The target, a PRC-barrel domain-containing protein from Micromonosporaceae: MNNRTMIRLTETGHRAAAPGRMLGVRVTDRDGNALGTVDDLLVDADARRFRLISVEHGGVVGFGATPSFIPVEAVDAMSRHEIRVGHSSAQVADAPLYDASMMGAGEFCESLYGYYGLRPAA

The starting antibody Fv: VH: QVQLVQSGAEVKKPGASVKVSCKASGYDFELHRMHWVRQAPGQGLEWVGWILPLFDRPFYAQKFRGRVTMTRDTSISTAYMELSRLRSDDTAVYYCARRLRGSEPGSLFLDPWGRGTLVTVSS VL: QAVLTQPPSVSGAPGQRVTISCTGSSSNIGGGASAHWYQQLPGTAPKLLIYENNKRPSGVPDRFSGSKSGTSASLAITGLQAEDEADYYCQSKEVNTIRAVFGGGTQLTVL

Predicted complex (target, then binder):
């Protein structure tokens, strides 16, 4: 399986790249309910394409302190002030958890894409 | 006055590649998926895939994976679709179309459409 | 093959009403995904005619209407006119994904 490294945009020197304008933007589920805010974007280091949105929940009911990772393909709609995900809060809460002690980032990403019914581009 | 202006018709030999462009105006290009749909002569509409321009993330129909590449240049609000290893049954009009949603969550409909780019593949 | 099933052709006389069916499954229309309709006049690009089951974009006459029930959607055209002669496509998506699915198209002939 791919051993590709995922890197955090906030930990690079490139926060000003165009997708970085989404940092801090509010995130809502398919029905408009609050999920939290974008606290990071994850980039496939080899392909230099964005893969995941990291969502900090900030006390939203049904979520703990651990951010959710959401494939960028799961975005339904965007504005300068909001990212709307095409899934319910329950679906986001039920997604695979990242456990670095048990899996690599590439394996997690494949599991996450499988859960959301998304295949990576060729 | 949202507009999608596509590149001109192409004639190609089997085995070649073609790259079709779609220049958008009148809306925030980065924030809306652009879909590509083709129509062979006398046939129906066939979905090829989409690109989400802000993130440079494409998603392809399974039939075209490995042969299609969708890209964009946000500085000129232009989406591109490249199809490689062309065959005669790739002869079709290729449309770009902007994805919209209305008030229903997750709704996916296409408006507007480009006028289409005829790609003819003949030996 | 088209994911959504439409009759290949329908016809009507001027002034009459015609309907065009679009049958899906539980993985699209029957699972709650909306149906949308496009008109394609000869030699032109498709044009959005009905969206989100029954909504008309500005400029589409109210003699075009849409509905959805169970796994199927329907387009109705009343007061049929010669310029309505076109191909009509229904479109939906797979539920829980972002994949568009199309009907095979229906050729409307105005007698």
């Amino acid at each position: 399986m791919n051993n590709r490294t995922m890197i955090r945009l906030t930990e690079t020197g490139h926060r000003a790249a165009a997708p970085g304008r989404m940092l801090g933007v509010r995130v809502t589920d398919r029905d408009g309910n609050a999920l939290g805010t974008v606290d990071d974007l994850l980039v496939d280091a080899d392909a230099r394409r964005f893969r995941l949105i990291s969502v900090e929940h900030g006390g939203v009911v049904g979520f703990g302190a651990t951010p959710s990772f959401i494939p960028v393909e799961a975005v339904d709609a965007m504005s300068r002030h909001e990212i709307r995900v095409g899934h319910s809060s329950a679906q986001v809460a039920d997604a695979p958890l990242y456990d670095a002690s048990m899996m690599g980032a590439g394996e997690f990403c494949e599991s996450l894409y499988g859960y959301y019914g998304l295949r990576p581009a060729a | 006055q949202v507009q999608l202006v596509q590149s001109g018709a192409e004639v190609k030999k089997p085995g070649a590649s073609v790259k079709v462009s779609c220049k958008a105006s009148g809306y925030d290009f980065e924030l809306h998926r652009m879909h590509w749909v083709r129509q062979a002569p006398g046939q129906g509409l066939e979905w090829v895939g989409w690109i989400l321009p802000l993130f440079d993330r494409p998603f392809y129909a399974q039939k075209f994976r490995g042969r299609v590449t969708m890209t964009r240049d946000t500085s000129i609000s232009t989406a591109y679709m490249e199809l490689s290893r062309l065959r005669s049954d790739d002869t079709a009009v290729y449309y770009c179309a902007r994805r919209l949603r209305g008030s229903e969550p997750g709704s996916l409909f296409l408006d507007p459409w480009g006028r289409g780019t005829l790609v003819t593949v003949s030996s | 093959q088209a994911v959504l099933t439409q009759p290949p052709s329908v016809s009507g006389a001027p002034g009459q009403r015609v309907t065009i069916s679009c049958t899906g499954s539980s993985s699209n229309i029957g699972g709650g995904a909306s149906a949308h309709w496009y008109q394609q006049l000869p030699g032109t690009a498709p044009k959005l005619l009905i969206y989100e089951n029954n909504k008309r974009p500005s400029g589409v006459p109210d003699r075009f209407s849409g509905s959805k029930s169970g796994t199927s959607a329907s387009l109705a055209i009343t007061g049929l006119q010669a310029e309505d002669e076109a191909d009509y496509y229904c479109q939906s998506k797979e539920v829980n994904t972002i994949r568009a699915v199309f009907g095979g198209g229906t050729q409307l002939t105005v007698l």

Antibody residues carry H: or L: for the heavy or light chain, target residues have no prefix, and numbering is sequential along each chain. All structures and binding effects were computed from models of the interface, and none was measured.

The site combined a hydrophobic patch with charged surroundings. In the starting design, H:Leu52, H:Leu54 and H:Phe55 of CDR-H2 covered Pro19, Met22, Phe50, Val72 and Met78. Nearby, an acidic stretch from Glu73 to Asp76 met H:Trp50 and several heavy-chain arginines, while Arg21 paired with H:Glu30.

## Step 1: H:Arg33Lys and H:Pro58Ala

Together, H:Arg33Lys and H:Pro58Ala were predicted to be helpful, and the variant became the current lead. In CDR-H1, the arginine had hydrogen-bonded to the backbone of Glu73 and Val75; lysine kept only the Val75 bond. Position 58 in CDR-H2 remained marginal. Elsewhere, H:Leu52 reached Val75 and H:Phe55 reached Leu41, so better packing may have outweighed the lost polar contacts, though neither swap can be credited alone.

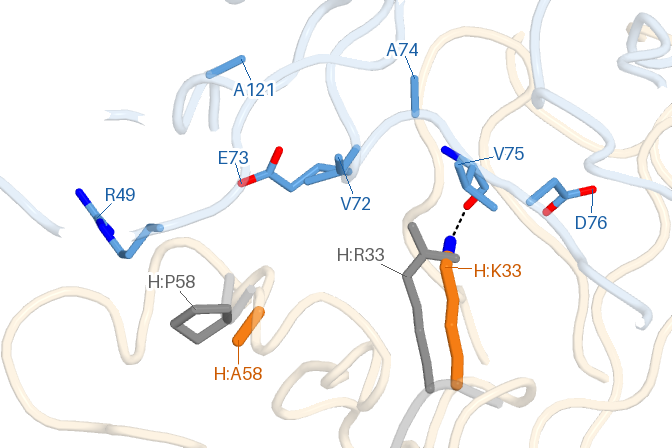
H:Arg33Lys and H:Pro58Ala near Glu73 and Val75, with old side chains gray, new ones orange and target residues blue. Throughout, dashed lines are the polar contacts of just the one model drawn; only those that persist from model to model count as bonds in the text.

## Step 2: H:Trp50Lys

H:Trp50Lys in CDR-H2 was predicted to be very harmful. The indole had rested against Glu73, whereas lysine found no stable partner despite its complementary charge. Neighbouring contacts with Val75 and Leu118 also disappeared, suggesting that the broad ring supported the surrounding packing.

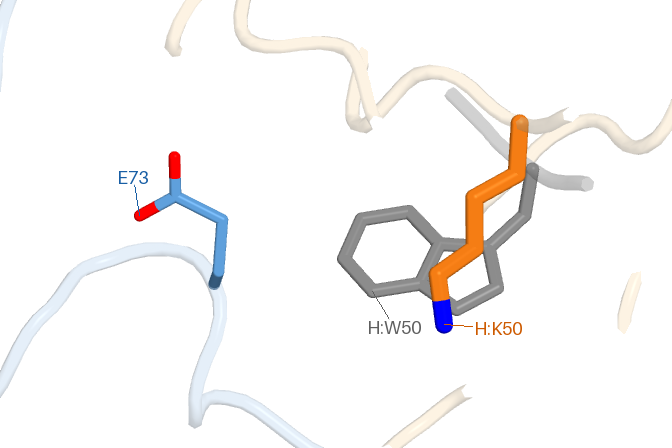
H:Trp50Lys beside Glu73.

## Step 3: H:Phe55Glu and H:Gly102Ile

The prediction for H:Phe55Glu with H:Gly102Ile was severe harm. The phenylalanine had lain among Pro19, Leu41, Phe50, Val72 and Met78, while the CDR-H3 glycine only grazed Arg84. The variant could not be placed reliably on the target, leaving its contacts unknown. Burying a carboxylate in that patch would plausibly be costly, but the isoleucine may have contributed.

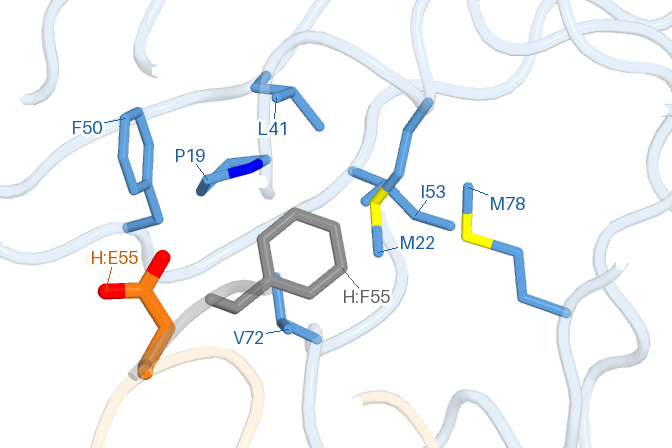
H:Phe55Glu among Pro19, Leu41, Phe50, Val72 and Met78.

## Step 4: H:Arg57Thr

H:Arg57Thr, predicted to be helpful, was carried into the current lead. The CDR-H2 arginine had formed a salt bridge with Glu73 but sat close to Arg49 and Arg51. Threonine still lay against Val72 and Glu73 and hydrogen-bonded to the latter, while H:Asp56 gained a backbone hydrogen bond to Arg49. Relief from repulsion probably repaid the lost bridge.

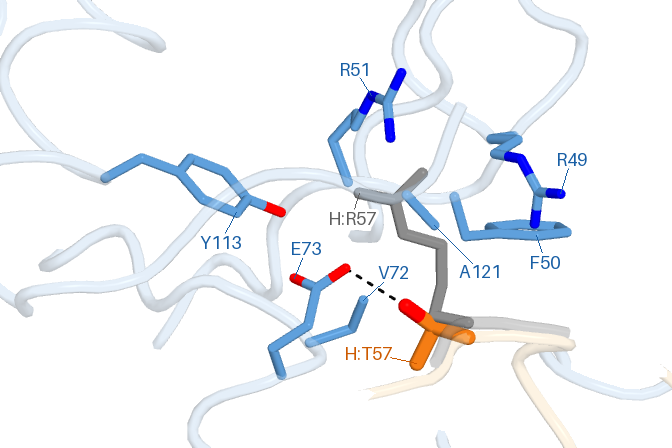
H:Arg57Thr with Arg49, Arg51, Val72 and Glu73.

## Step 5: H:Leu52Val

The shortening swap H:Leu52Val was predicted to be harmful. Leucine had spanned Val75 and Met78, but valine hardly reached Met78, and H:Asp56 lost its salt bridge to Arg49. The position appeared to need length as well as hydrophobicity.

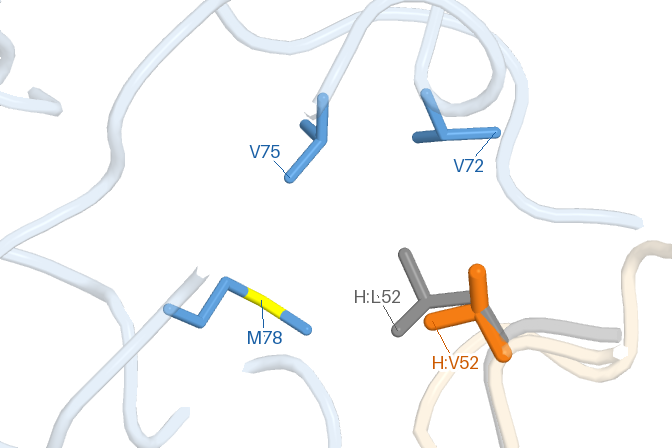
H:Leu52Val facing Val72, Val75 and Met78.

## Step 6: H:Leu31Pro and H:Arg101Lys

Combining H:Leu31Pro with H:Arg101Lys was predicted to be strongly harmful. In CDR-H1, proline touched Met78 in place of leucine's Arg21, Ser79 and Arg80, and H:Leu54 also lost Arg21. In CDR-H3, lysine preserved arginine's contact with Ala77 and its bridge to Glu82. That made proline the likelier cause, although it was not tested alone.

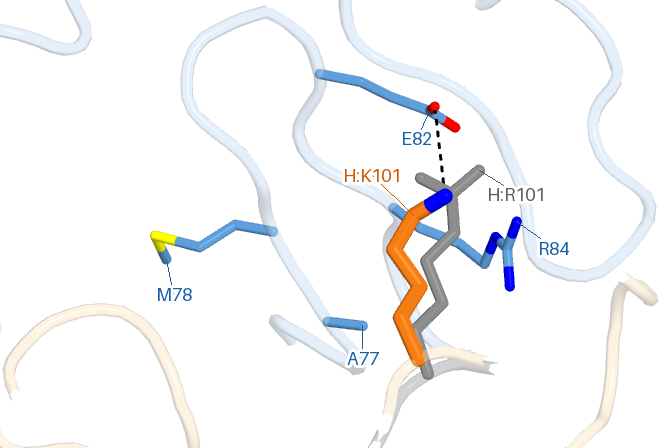
H:Arg101Lys near Ala77, Glu82 and Arg84.

## Step 7: H:Asp56Gly and H:Ala58Thr

H:Asp56Gly and H:Ala58Thr, both in CDR-H2, were jointly predicted to be very harmful. Glycine gave up the aspartate's salt bridge and backbone hydrogen bond to Arg49, while threonine, like alanine, only brushed Glu73. H:Phe55, H:Thr57 and H:Phe59 lost contacts too, perhaps because the loop had loosened or shifted.

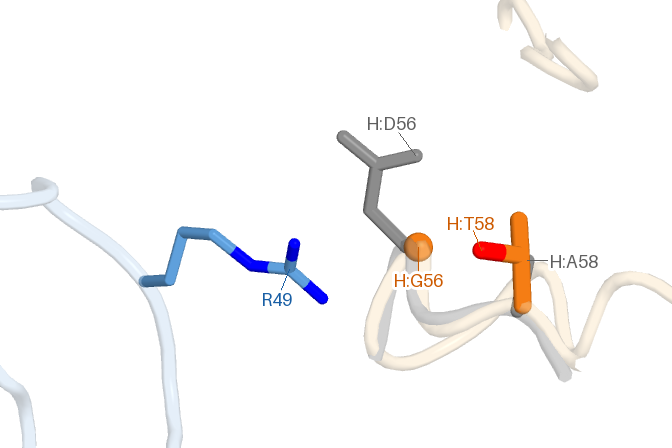
H:Asp56Gly and H:Ala58Thr with Arg49.

## Step 8: H:Asp28Ser and H:Arg101Leu

A harmful effect was predicted for H:Asp28Ser with H:Arg101Leu. Serine in CDR-H1 could not replace the aspartate's salt bridges to Arg21 and Arg80. Leucine lay against Ala77 and Arg84, removing a repulsion with Arg84 but also the bridge to Glu82. Either loss of charge pairing could have been responsible.

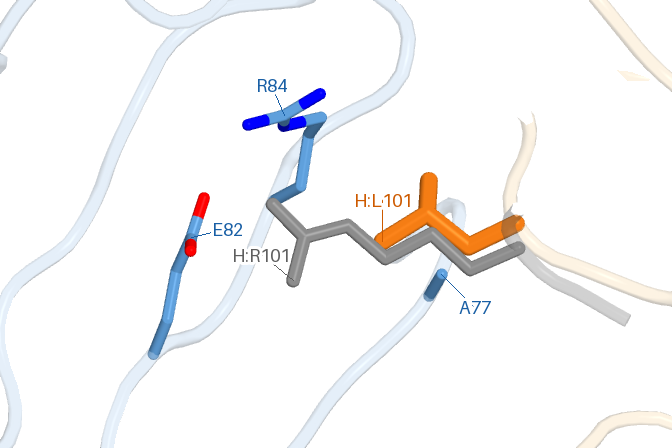
H:Arg101Leu beside Ala77, Glu82 and Arg84.

## Step 9: H:Leu31Tyr

H:Leu31Tyr was predicted to be harmless but no improvement, and was not kept. Tyrosine retained Ser79 and Arg80, added Met22 and Met78, and hydrogen-bonded to Arg21. However, H:Asp28 lost its bridge to Arg21 and H:Leu54 its contact there, so gains and losses may have cancelled.

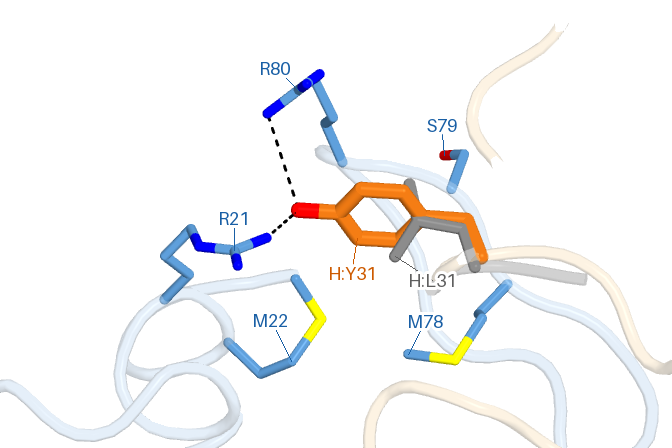
H:Leu31Tyr among Arg21, Met22, Met78, Ser79 and Arg80.

## Step 10: H:Lys33Leu

H:Lys33Leu was predicted to be highly harmful. Lysine had donated a hydrogen bond to the Val75 backbone and leaned on Asp76; leucine, whose side chain has no donor, scarcely met either. New hydrogen bonds from H:Gly102 and L:Asn96 apparently did not compensate.

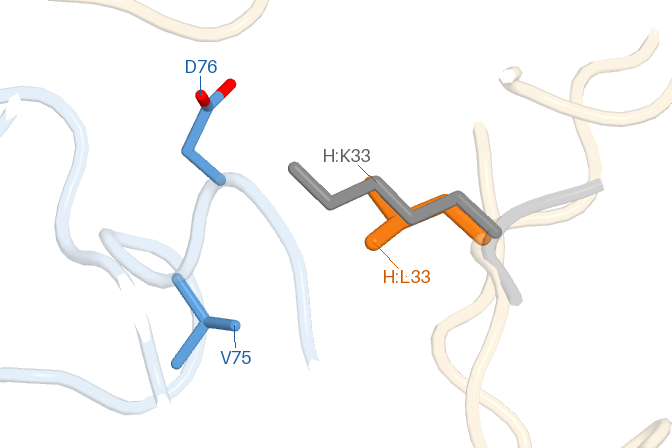
H:Lys33Leu next to Val75 and Asp76.

## Step 11: H:Thr57Ile and H:Arg101Ser

The pair H:Thr57Ile and H:Arg101Ser was predicted to be harmful. Isoleucine maintained the packing against Val72 and Glu73 but lacked the hydroxyl that had bonded to Glu73. The short serine lost the Glu82 bridge and most of the contact with Ala77. Each swap removed a polar interaction, and their costs could not be separated.

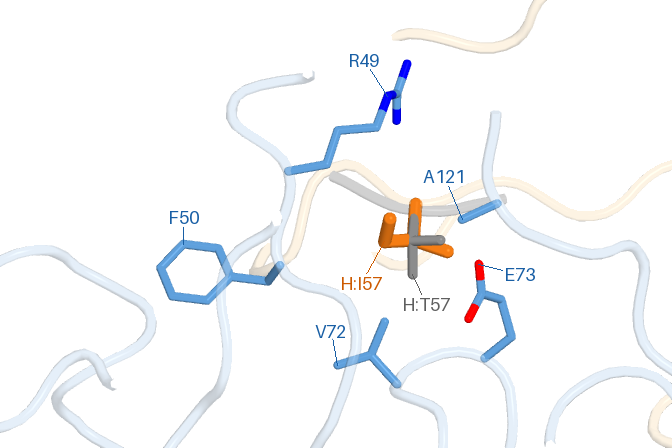
H:Thr57Ile near Val72 and Glu73.

## Step 12: L:Asn96Asp

In CDR-L3, L:Asn96Asp was predicted to be neutral, leaving the current lead unchanged. Asparagine's hydrogen bond to Arg30 vanished, and aspartate formed no lasting bridge in its place. The bond may have mattered little, or been offset by new packing of H:Arg99 against Asp76.

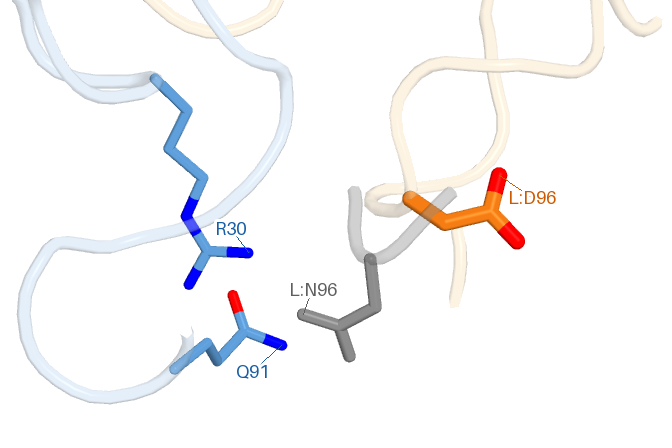
L:Asn96Asp with Arg30 and Gln91.

## Step 13: H:Asp56Tyr and H:Arg99Ile

Made together, H:Asp56Tyr and H:Arg99Ile were predicted to be harmful. Tyrosine kept the backbone hydrogen bond to Arg49 but not the salt bridge, and isoleucine in CDR-H3 gave up the bridge to Asp76. Added contacts elsewhere, including H:Leu108 against Asp76, seemed a poor exchange for these charge pairs.

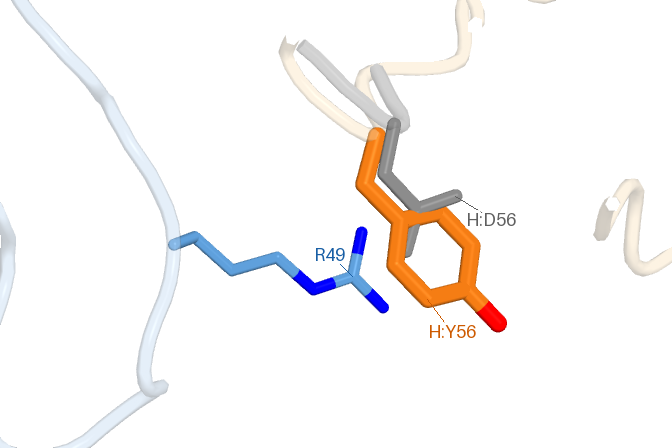
H:Asp56Tyr beside Arg49.

## Step 14: H:Lys33Asn and H:Asp56Tyr

When H:Lys33Asn accompanied H:Asp56Tyr, the predicted harm was large. Tyrosine again held Arg49 only through the backbone bond, and asparagine lost lysine's contacts with Val75 and Asp76. Read alongside step 10, this suggested that position 33 needed a donor with long reach or positive charge, although the asparagine's effect was not isolated.

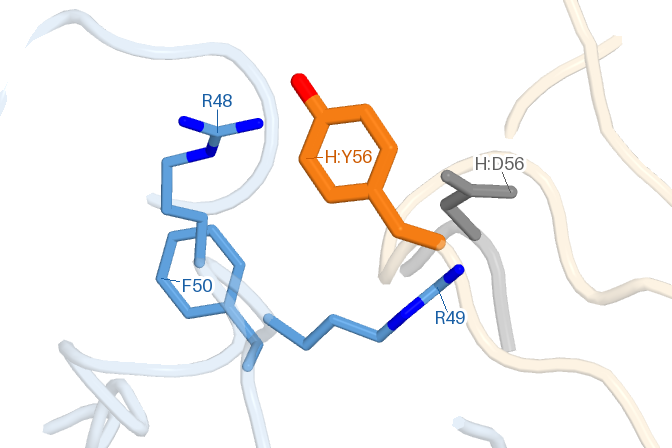
H:Asp56Tyr near Arg48, Arg49 and Phe50.

## Step 15: H:Arg99Glu

The charge reversal H:Arg99Glu was predicted to be harmful. A salt bridge with Asp76 became a close approach between carboxylates. With no other contact changed, the switch from attraction to repulsion was the simplest explanation.

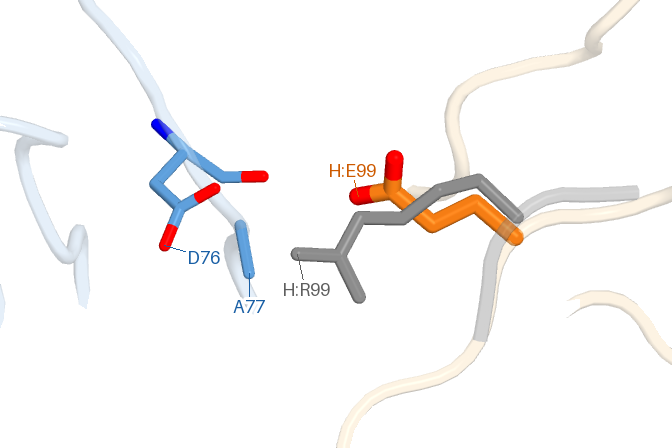
H:Arg99Glu facing Asp76 and Ala77.

## Step 16: H:Ala58Pro and L:Ile98Pro

H:Ala58Pro with L:Ile98Pro was predicted to be helpful, and both entered the current lead. The old side chains had only skimmed the target. Now the restored heavy-chain proline rested on Ala121 and the CDR-L3 proline on Leu118. H:Phe59 gained contact with Glu73 and H:Gly102 a backbone hydrogen bond to Arg84, although the losses included H:Thr57's bond to Glu73. The rings may have steadied their loops, but their separate contributions were unknown.

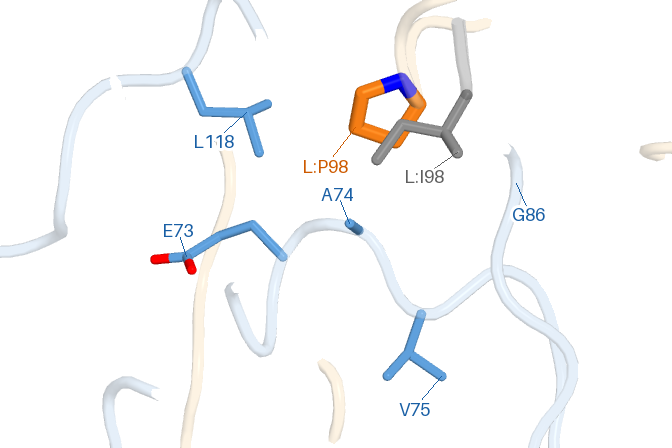
L:Ile98Pro near Glu73, Ala74 and Leu118.

## Step 17: H:Ser103Asp

H:Ser103Asp in CDR-H3 was predicted to make no real difference and was not adopted. Both residues barely reached Arg84, so the new charge found no firm partner. H:Pro105 gained contact with Asp31 as H:Gly102 lost its bond to Arg84, possibly an even trade.

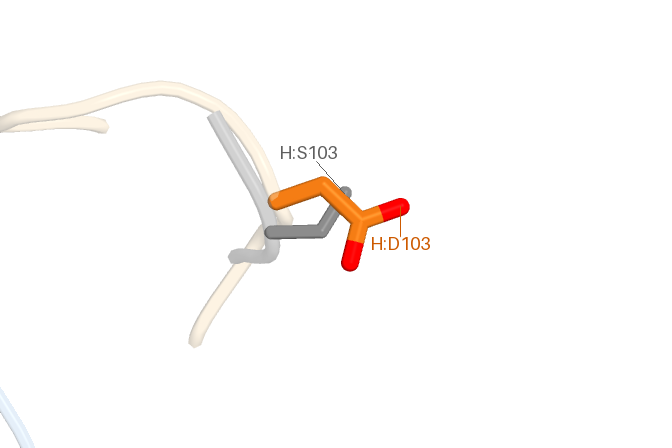
H:Ser103Asp, with no target residue close enough to be drawn.

## The resulting design

The best design came from step 16 and was predicted to bind far better than the start. With position 58 back to proline, its net swaps were H:Arg33Lys, H:Arg57Thr and L:Ile98Pro.

Its sequence: VH: QVQLVQSGAEVKKPGASVKVSCKASGYDFELHKMHWVRQAPGQGLEWVGWILPLFDTPFYAQKFRGRVTMTRDTSISTAYMELSRLRSDDTAVYYCARRLRGSEPGSLFLDPWGRGTLVTVSS VL: QAVLTQPPSVSGAPGQRVTISCTGSSSNIGGGASAHWYQQLPGTAPKLLIYENNKRPSGVPDRFSGSKSGTSASLAITGLQAEDEADYYCQSKEVNTPRAVFGGGTQLTVL

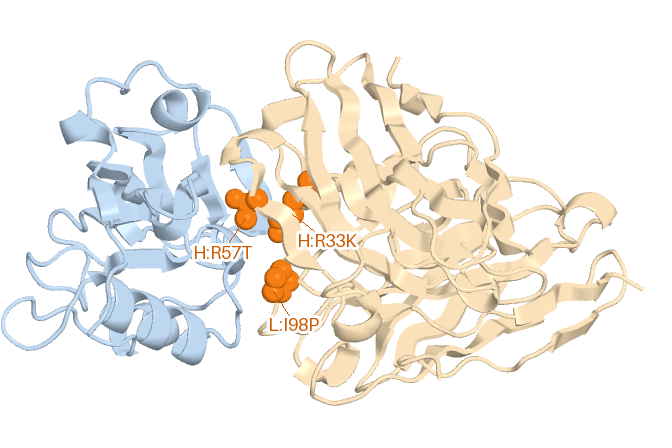
The whole final complex, with the target pale blue, the binder pale orange and side chains that differ from the start as orange spheres.

For this target, the predictions favored a large hydrophobic core in CDR-H2: H:Leu52, H:Leu54 and H:Phe55 over the patch around Met78, with H:Trp50 against Glu73. Around it, they favored matched polar partners. H:Lys33 reached the Val75 backbone and H:Arg99 paired with Asp76. Combined swaps also supported acids at H:28 and H:56, near Arg21 and Arg49, and a base at H:101, near Glu82. Where Glu73 lay beside target arginines, a small neutral threonine suited H:57 better than arginine. Prolines at H:58 and L:98 were favored as a pair, while H:31 tolerated tyrosine, and H:103 and L:96 tolerated aspartate.

The predictions argued against shortening or charging the core, removing the long donor at H:33, or facing Asp76 with an acid. Less certainly, since they came with other swaps, they also argued against proline at H:31 and glycine at H:56.